Client: What surface does this nanobody cover on its target, a phage tail assembly protein?

The target sequence is: MAEIERVKIIPLTVPLEDVTQKTRYEQLELKAPTLSQAEQFYEKQAASTSLAAMRLLIALVSGTRESVLQPMDFIDFRKCEEYLLGFLTWKP

The starting nanobody is: QLQLVESGGGLVQAGGSMRLSCAASRNTILDVMGWHRQAPGKQRELVAKIARFATNYADSVKGRFTISRDNTKNTVYLQMNSLKVEDTAVYYCAAESLRTYETYWGQGTQVTVSS

Computed backbone of the complex, before any changes:
């Protein structure tokens, strides 16, 4: 059986800063989405854009705030996206 | 390249109903499909969107319009009930690709609601 990792560590080529929480991210830990988190992705996708929805999902599954992700390097974003799309397009 | 072909537009009396169809050249279950409209002299506006497990409607059409899809025919529909003269516009099918985040548009179909 092909299985997707439940947790994925994404090293960041450009570190992120949460100035409010005084936190620096050299990597993001992404967890498999819960049902609730996937629902929020689809609702945001319908209400806004797919790109905004993916940013929200990354924030939800990594435990970071969306504002922290806004300056994310786009290559780093694509790595997160690749992992998360595996769940959203998965067929058992 | 995704191709979208609309059909079903035309002339209808106020209070009437019409259904628009949009046939896609490939499976679009993972794409966000939608309908937009542009009335004369106005900017194009969102009417309805359908994602895999969610829909969204413009406030002006809620309760009157229903977006749906038929996955077996790669077709998205817009059922328009209780039509008003204000609904007169060119209606465009749109698809937002999950792969590129680009939006693809159909050619548009005219809907004219007469009083």
């Amino acid at each position: 059986m092909a299985e997707i990792e439940r947790v994925k560590i994404i090293p960041l080529t450009v570190p992120l800063e949460d100035v409010t929480q005084k936190t620096r991210y050299e990597q993001l830990e992404l967890k498999a989405p819960t049902l609730s988190q996937a629902e929020q992705f689809y609702e945001k996708q319908a209400a806004s854009t797919s790109l905004a929805a993916m940013r929200l999902l990354i924030a939800l599954v990594s435990g970071t705030r969306e504002s922290v992700l806004q300056p994310m390097d786009f290559i780093d974003f694509r790595k997160c996206e690749e992992y998360l799309l595996g769940f959203l397009t998965w067929k058992p | 390249q995704l191709q979208l072909v609309e059909s079903g537009g035309g002339l209808v009396q106020a209070g009437g109903s019409m259904r628009l169809s949009c046939a896609a050249s490939r499976n679009t279950i993972l794409d966000v499909m939608g309908w937009h409209r542009q009335a004369p002299g106005k900017q194009r506006e969102l009417v309805a969107k359908i994602a895999r497990f969610a829909t969204n409607y413009a406030d002006s059409v809620k309760g009157r319009f229903t977006i749906s899809r038929d996955n077996t025919k790669n077709t998205v529909y817009l059922q328009m009930n209780s039509l008003k003269v204000e609904d007169t516009a060119v209606y465009y099918c749109a698809a937002e690709s999950l792969r590129t985040y680009e939006t693809y548009w159909g050619q548009g179909t005219q809907v004219t609601v007469s009083s």

Consultant: A mostly helical patch. Every structure and binding outcome here is a computer prediction, not a measurement. Numbering runs sequentially along each chain, without an antibody scheme. Each candidate is built on, and compared with, the best design so far, called the template.

Client: What does F53Q do in CDR2?

Consultant: Phe53 has no contacts to describe, because the starting nanobody cannot be placed reliably. The substitution is expected to help, and this candidate becomes the template. Gln53 makes no lasting contact with the target, so contacts don't explain the gain.

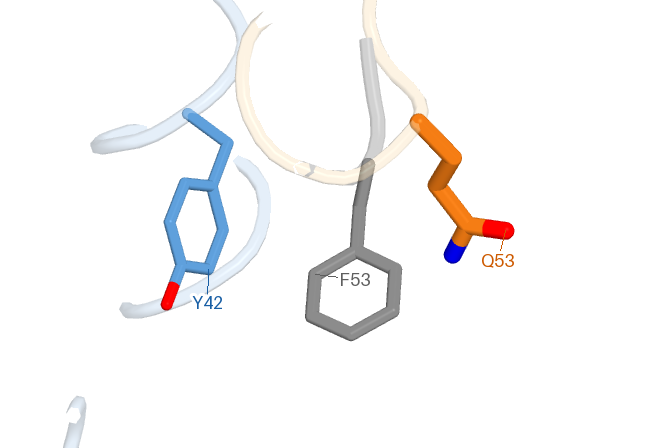
F53Q near target Tyr42, with the old side chain gray, the new one orange and target residues blue. These views use one predicted model apiece and draw its polar contacts as dashes; the text goes by what most predictions agree on, which may be fewer bonds.

Client: And L30W, in CDR1?

Consultant: Leu30 rests against target Thr89. Tryptophan is expected to hurt badly, leaving no dependable binding position. Its double ring may be too large for the space.

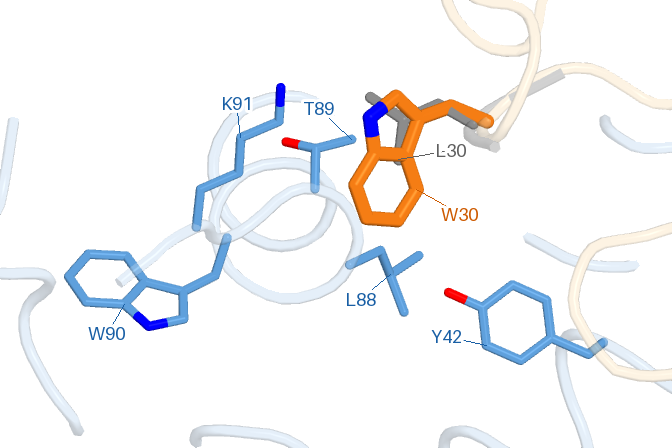
L30W among target Tyr42, Leu88, Thr89 and Trp90.

Client: What about T55A/Y57E, both in CDR2?

Consultant: Thr55 grazes target Ala46, and Tyr57 has no regular partner. The pair is expected to help and is carried forward. Ala55 still grazes Ala46, Glu57 has no partner either, and binder Arg52 loses a hydrogen bond to target Tyr42. None of that explains the benefit, and neither substitution can be credited alone.

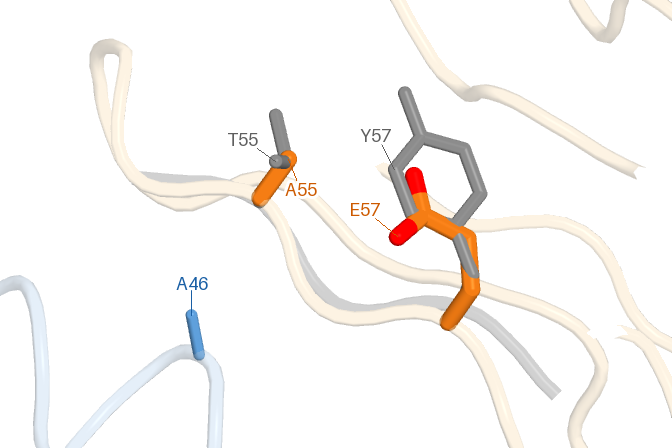
T55A/Y57E with target Ala46.

Client: How does K49Q/A55M/R99Y fare?

Consultant: In CDR2, Lys49 hydrogen-bonds to the target backbone at Gln45 and Ser48 and leans on Ala46, which binder Ala55 brushes. Arg99, in CDR3, forms a salt bridge with target Glu82, lies against Leu85 and hydrogen-bonds to Thr89. The combination is expected to hurt severely, with no convincing complex. Removing both positive charges probably costs polar interactions, though methionine could contribute too.

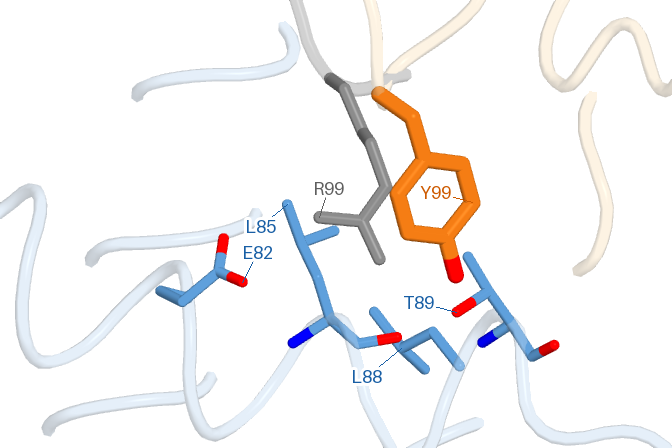
R99Y laid onto the template's pose, with target Glu82, Leu85 and Thr89.

Client: And Q53Y/R99K?

Consultant: Gln53 is unengaged, while Arg99 reaches target Glu82, Leu85 and Thr89. This candidate is expected to make little difference, so the template stays. Tyr53 meets target Tyr42, Lys99 touches only target Thr89, and binder Ala51 loses target Tyr42 and Ala46. The new aromatic contact may offset the losses.

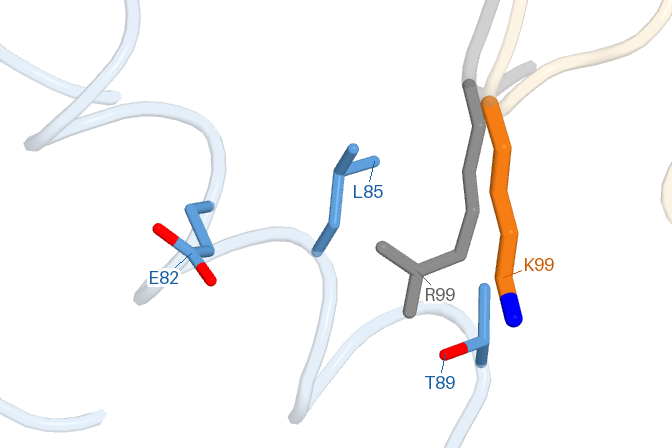
R99K beside target Glu82, Leu85 and Thr89.

Client: What happens with A51W/A54Y?

Consultant: Both CDR2 alanines sit against a target helix, Ala51 at Tyr42, Gln45 and Ala46, and Ala54 at Tyr42 and Glu43. Replacing them is expected to hurt greatly. The nanobody no longer settles in place, plausibly because large rings cannot fit where methyl groups lie so close to the helix.

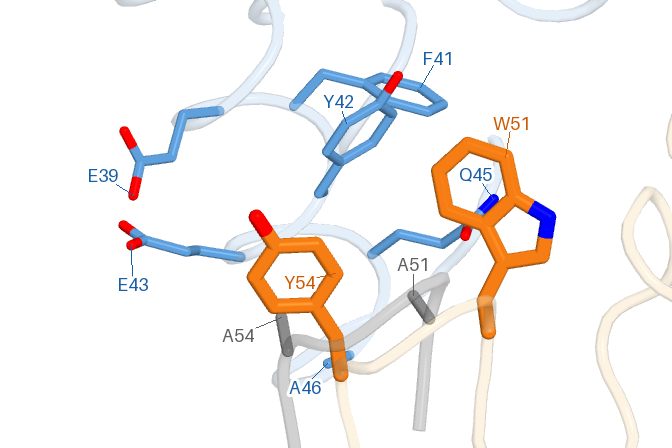
A51W/A54Y with target Tyr42, Glu43, Gln45 and Ala46.

Client: And K49Q/R52V/E96S?

Consultant: Lys49 holds the target backbone at Gln45 and Ser48, Arg52 in CDR2 leans on target Tyr42, and Glu96 in CDR3 hydrogen-bonds to target Ser50. Together the substitutions are expected to hurt a great deal, and placement becomes uncertain. Lysine suits the exposed carbonyls at a helix end, and serine has less reach than glutamate, so lost hydrogen bonds are a likely cause.

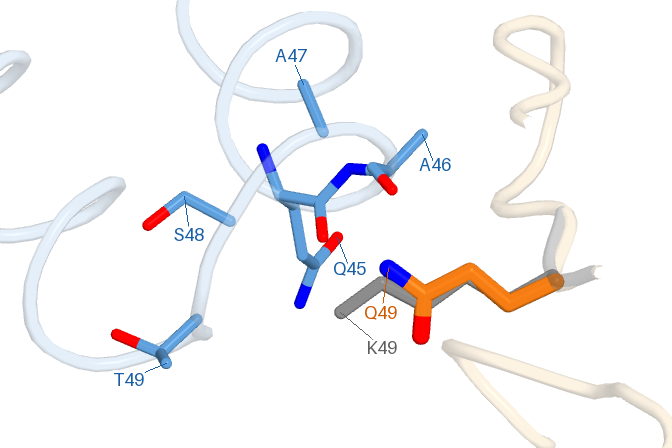
K49Q laid onto the template's pose, with target Gln45, Ala46 and Ser48.

Client: What of L30F/L98F/Y101D?

Consultant: Leu30 touches target Thr89. In CDR3, Leu98 meets target Leu85, while Tyr101 lies across target Ser50, Leu51 and Glu81, hydrogen-bonding to that glutamate. This set is expected to hurt sharply. No reliable arrangement emerges: aspartate may be repelled by Glu81, and the phenylalanines may crowd the interface.

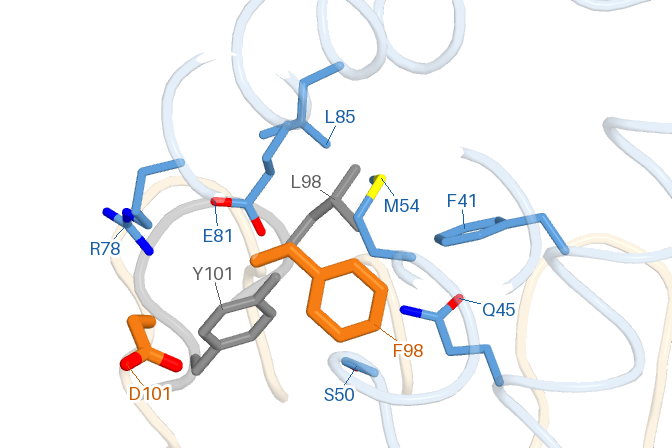
L98F/Y101D laid onto the template's pose, with target Ser50, Arg78, Glu81 and Leu85.

Client: And Y101P alone?

Consultant: It replaces the same tyrosine over target Ser50, Leu51 and Glu81. It is expected to hurt, though less drastically. Pro101 keeps no consistent contact, which suggests that the ring and its hydroxyl are useful, although proline might also distort the loop.

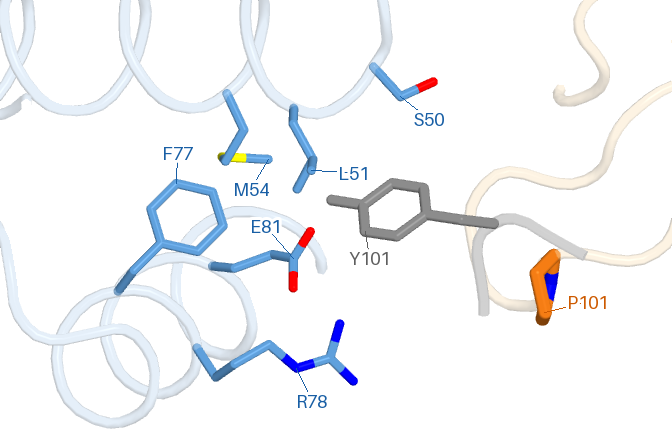
Y101P near target Ser50, Leu51 and Glu81.

Client: How about L30I/R52V/R99P?

Consultant: Leu30 touches target Thr89, Arg52 target Tyr42, and Arg99 target Glu82, Leu85 and Thr89. The trio is expected to help and becomes the template. Ile30 and Val52 keep the same partners. Pro99 gives up the salt bridge but stays on Leu85, and its backbone accepts a hydrogen bond from target Arg78. Binder Leu98 gains target Ser50, while binder Ala51 loses target Ala46. Proline may stiffen CDR3 in a useful shape, but its effect isn't isolated.

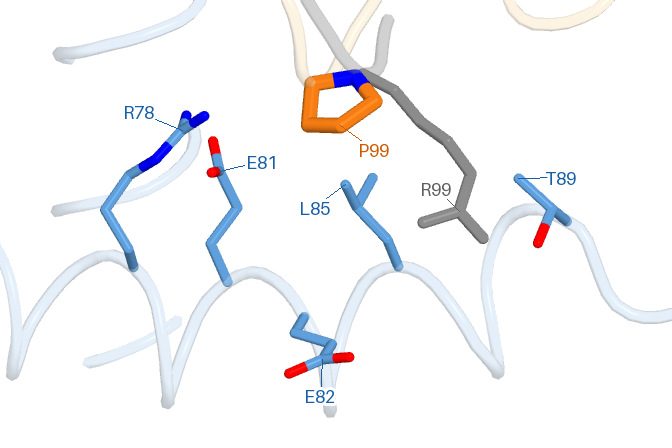
R99P with target Arg78, Glu82, Leu85 and Thr89.

Client: What does I29V/Q53Y/P99K do?

Consultant: Neither Ile29, in CDR1, nor Gln53 has a regular partner; Pro99 engages target Arg78 and Leu85. These substitutions are expected to hurt heavily, leaving the complex ill-defined. Losing proline's rigidity may matter, but Tyr53 and Lys99 are tolerated together in an earlier candidate, so Val29 or the changed background could also be responsible.

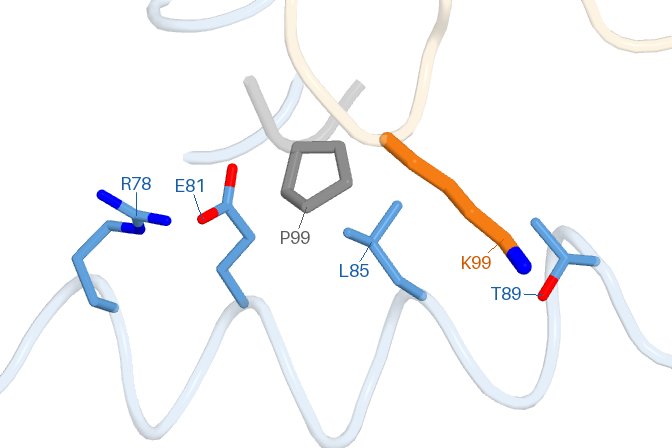
P99K with target Arg78, Glu81, Leu85 and Thr89.

Client: And I29F/N56Y/L98F?

Consultant: Ile29 is unengaged, Asn56 in CDR2 rests on target Ala46 and Ala47, and Leu98 spans target Ser50 and Leu85. Adding these rings is expected to hurt badly, and no trustworthy placement remains. Crowding is a reasonable guess. Both candidates containing Phe98 fare poorly, but each carries other substitutions.

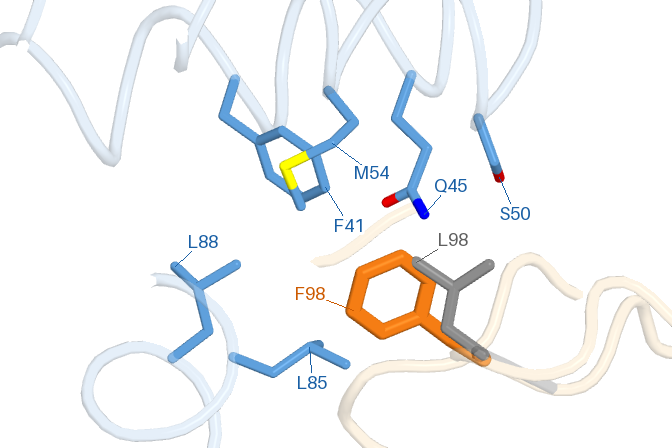
L98F among target Phe41, Ser50, Met54 and Leu85.

Client: What about I30L/V52R/Q53Y?

Consultant: Ile30 contacts target Thr89, Val52 contacts target Tyr42, and Gln53 remains free. This combination is expected to help, and it joins the template. The restored Leu30 keeps Thr89. The restored Arg52 lies against Tyr42 and now hydrogen-bonds to the backbone of target Leu88, while Tyr53 also meets Tyr42. Those additions may outweigh binder Ala51 losing Tyr42 and binder Leu98 losing target Leu85.

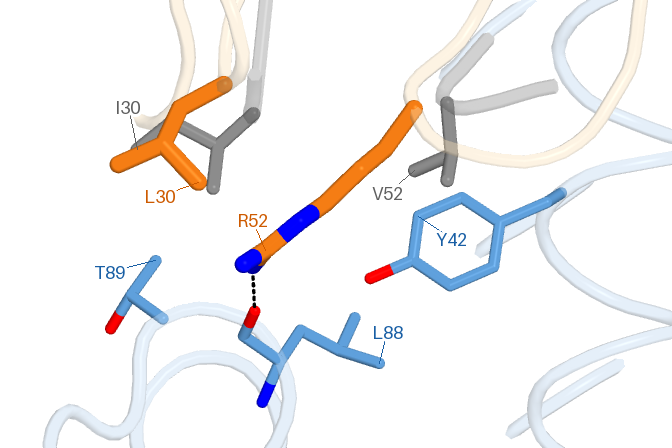
I30L/V52R with target Tyr42, Leu88 and Thr89.

Client: And R52K/A55K/E96S?

Consultant: Arg52 links target Tyr42 and Leu88, Ala55 skims target Ala46, and Glu96 hydrogen-bonds to target Ser50. The changes are expected to hurt severely, with no clear binding position. Lysine lacks arginine's flat hydrogen-bonding head, and serine may not reach Ser50, though the blame can't be divided.

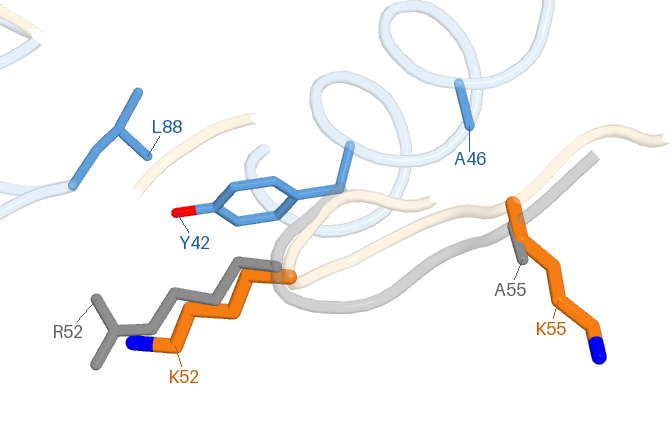
R52K/A55K laid onto the template's pose, with target Tyr42, Ala46 and Leu88.

Client: How does P99F fare?

Consultant: Pro99 has its backbone bond to target Arg78 and its contact with Leu85. This one substitution is expected to hurt greatly. Phe99 touches target Leu85 and Thr89, but the Arg78 bond disappears, and binder Leu98 shifts from target Ser50 to Leu85. Hydrophobic contact alone seems insufficient here; proline probably supplies loop geometry, whereas arginine offers polar interactions.

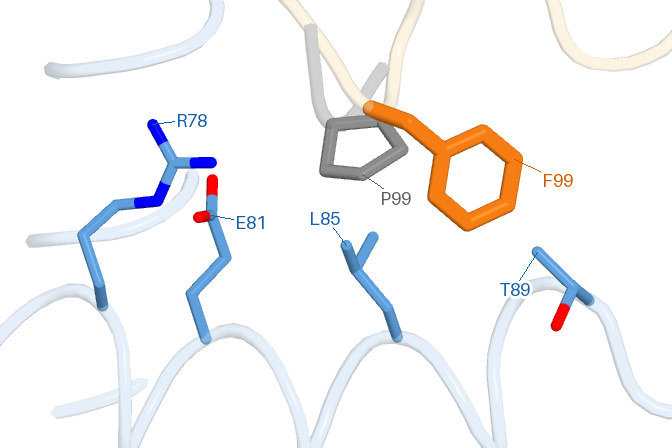
P99F beside target Arg78, Leu85 and Thr89.

Client: And A51L/R52K/A55L?

Consultant: Ala51 sits against target Gln45, Arg52 engages target Tyr42 and Leu88, and Ala55 just reaches target Ala46. The set is expected to hurt a great deal, and the nanobody cannot be placed with confidence. Leucines may push CDR2 off the helix, and lysine may replace arginine poorly.

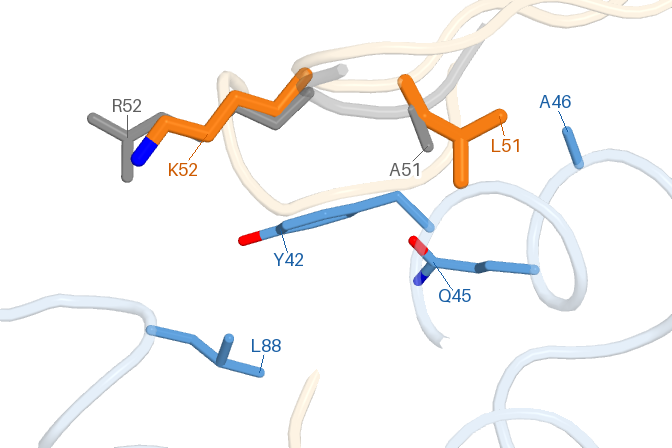
A51L/R52K with target Tyr42, Gln45, Ala46 and Leu88.

Client: Which design comes out best overall?

Consultant: The template formed by I30L/V52R/Q53Y, which is predicted to bind far better than the starting nanobody. Its net substitutions are F53Y/T55A/Y57E/R99P.

Its sequence is: QLQLVESGGGLVQAGGSMRLSCAASRNTILDVMGWHRQAPGKQRELVAKIARYAANEADSVKGRFTISRDNTKNTVYLQMNSLKVEDTAVYYCAAESLPTYETYWGQGTQVTVSS

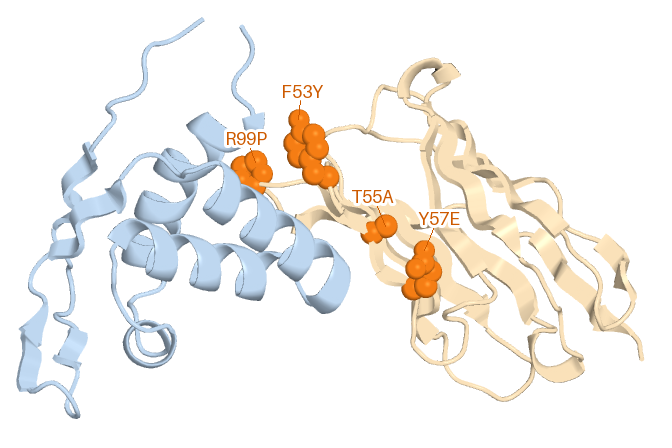
The whole final complex, with the target pale blue, the binder pale orange and side chains that differ from the start as orange spheres.

Client: So what does this target want from a binder?

Consultant: The predictions favor a CDR2 that fits closely along the target helix from Tyr42 to Ser48. That means small side chains at binder positions 51 and 54, Lys49 bonding to the helix end, and Asn56 against target Ala46 and Ala47. Binder Arg52 and Tyr53 offer flat surfaces to target Tyr42, although valine at 52 is also accommodated.

In CDR3, they favor Glu96 bonding to target Ser50, leucine at 98, Pro99 meeting target Arg78 and Leu85, and Tyr101 supplying both a ring and a hydrogen bond to target Glu81. In CDR1, leucine or isoleucine at 30 suits target Thr89.

The clearest things to avoid, each seen alone, are tryptophan at binder position 30, phenylalanine at 99 and proline at 101. The predictions also disfavor enlarging Ala51, Ala54, Ala55, Asn56 or Leu98 and replacing Lys49 or Glu96, but that advice is less certain because it rests on combined substitutions.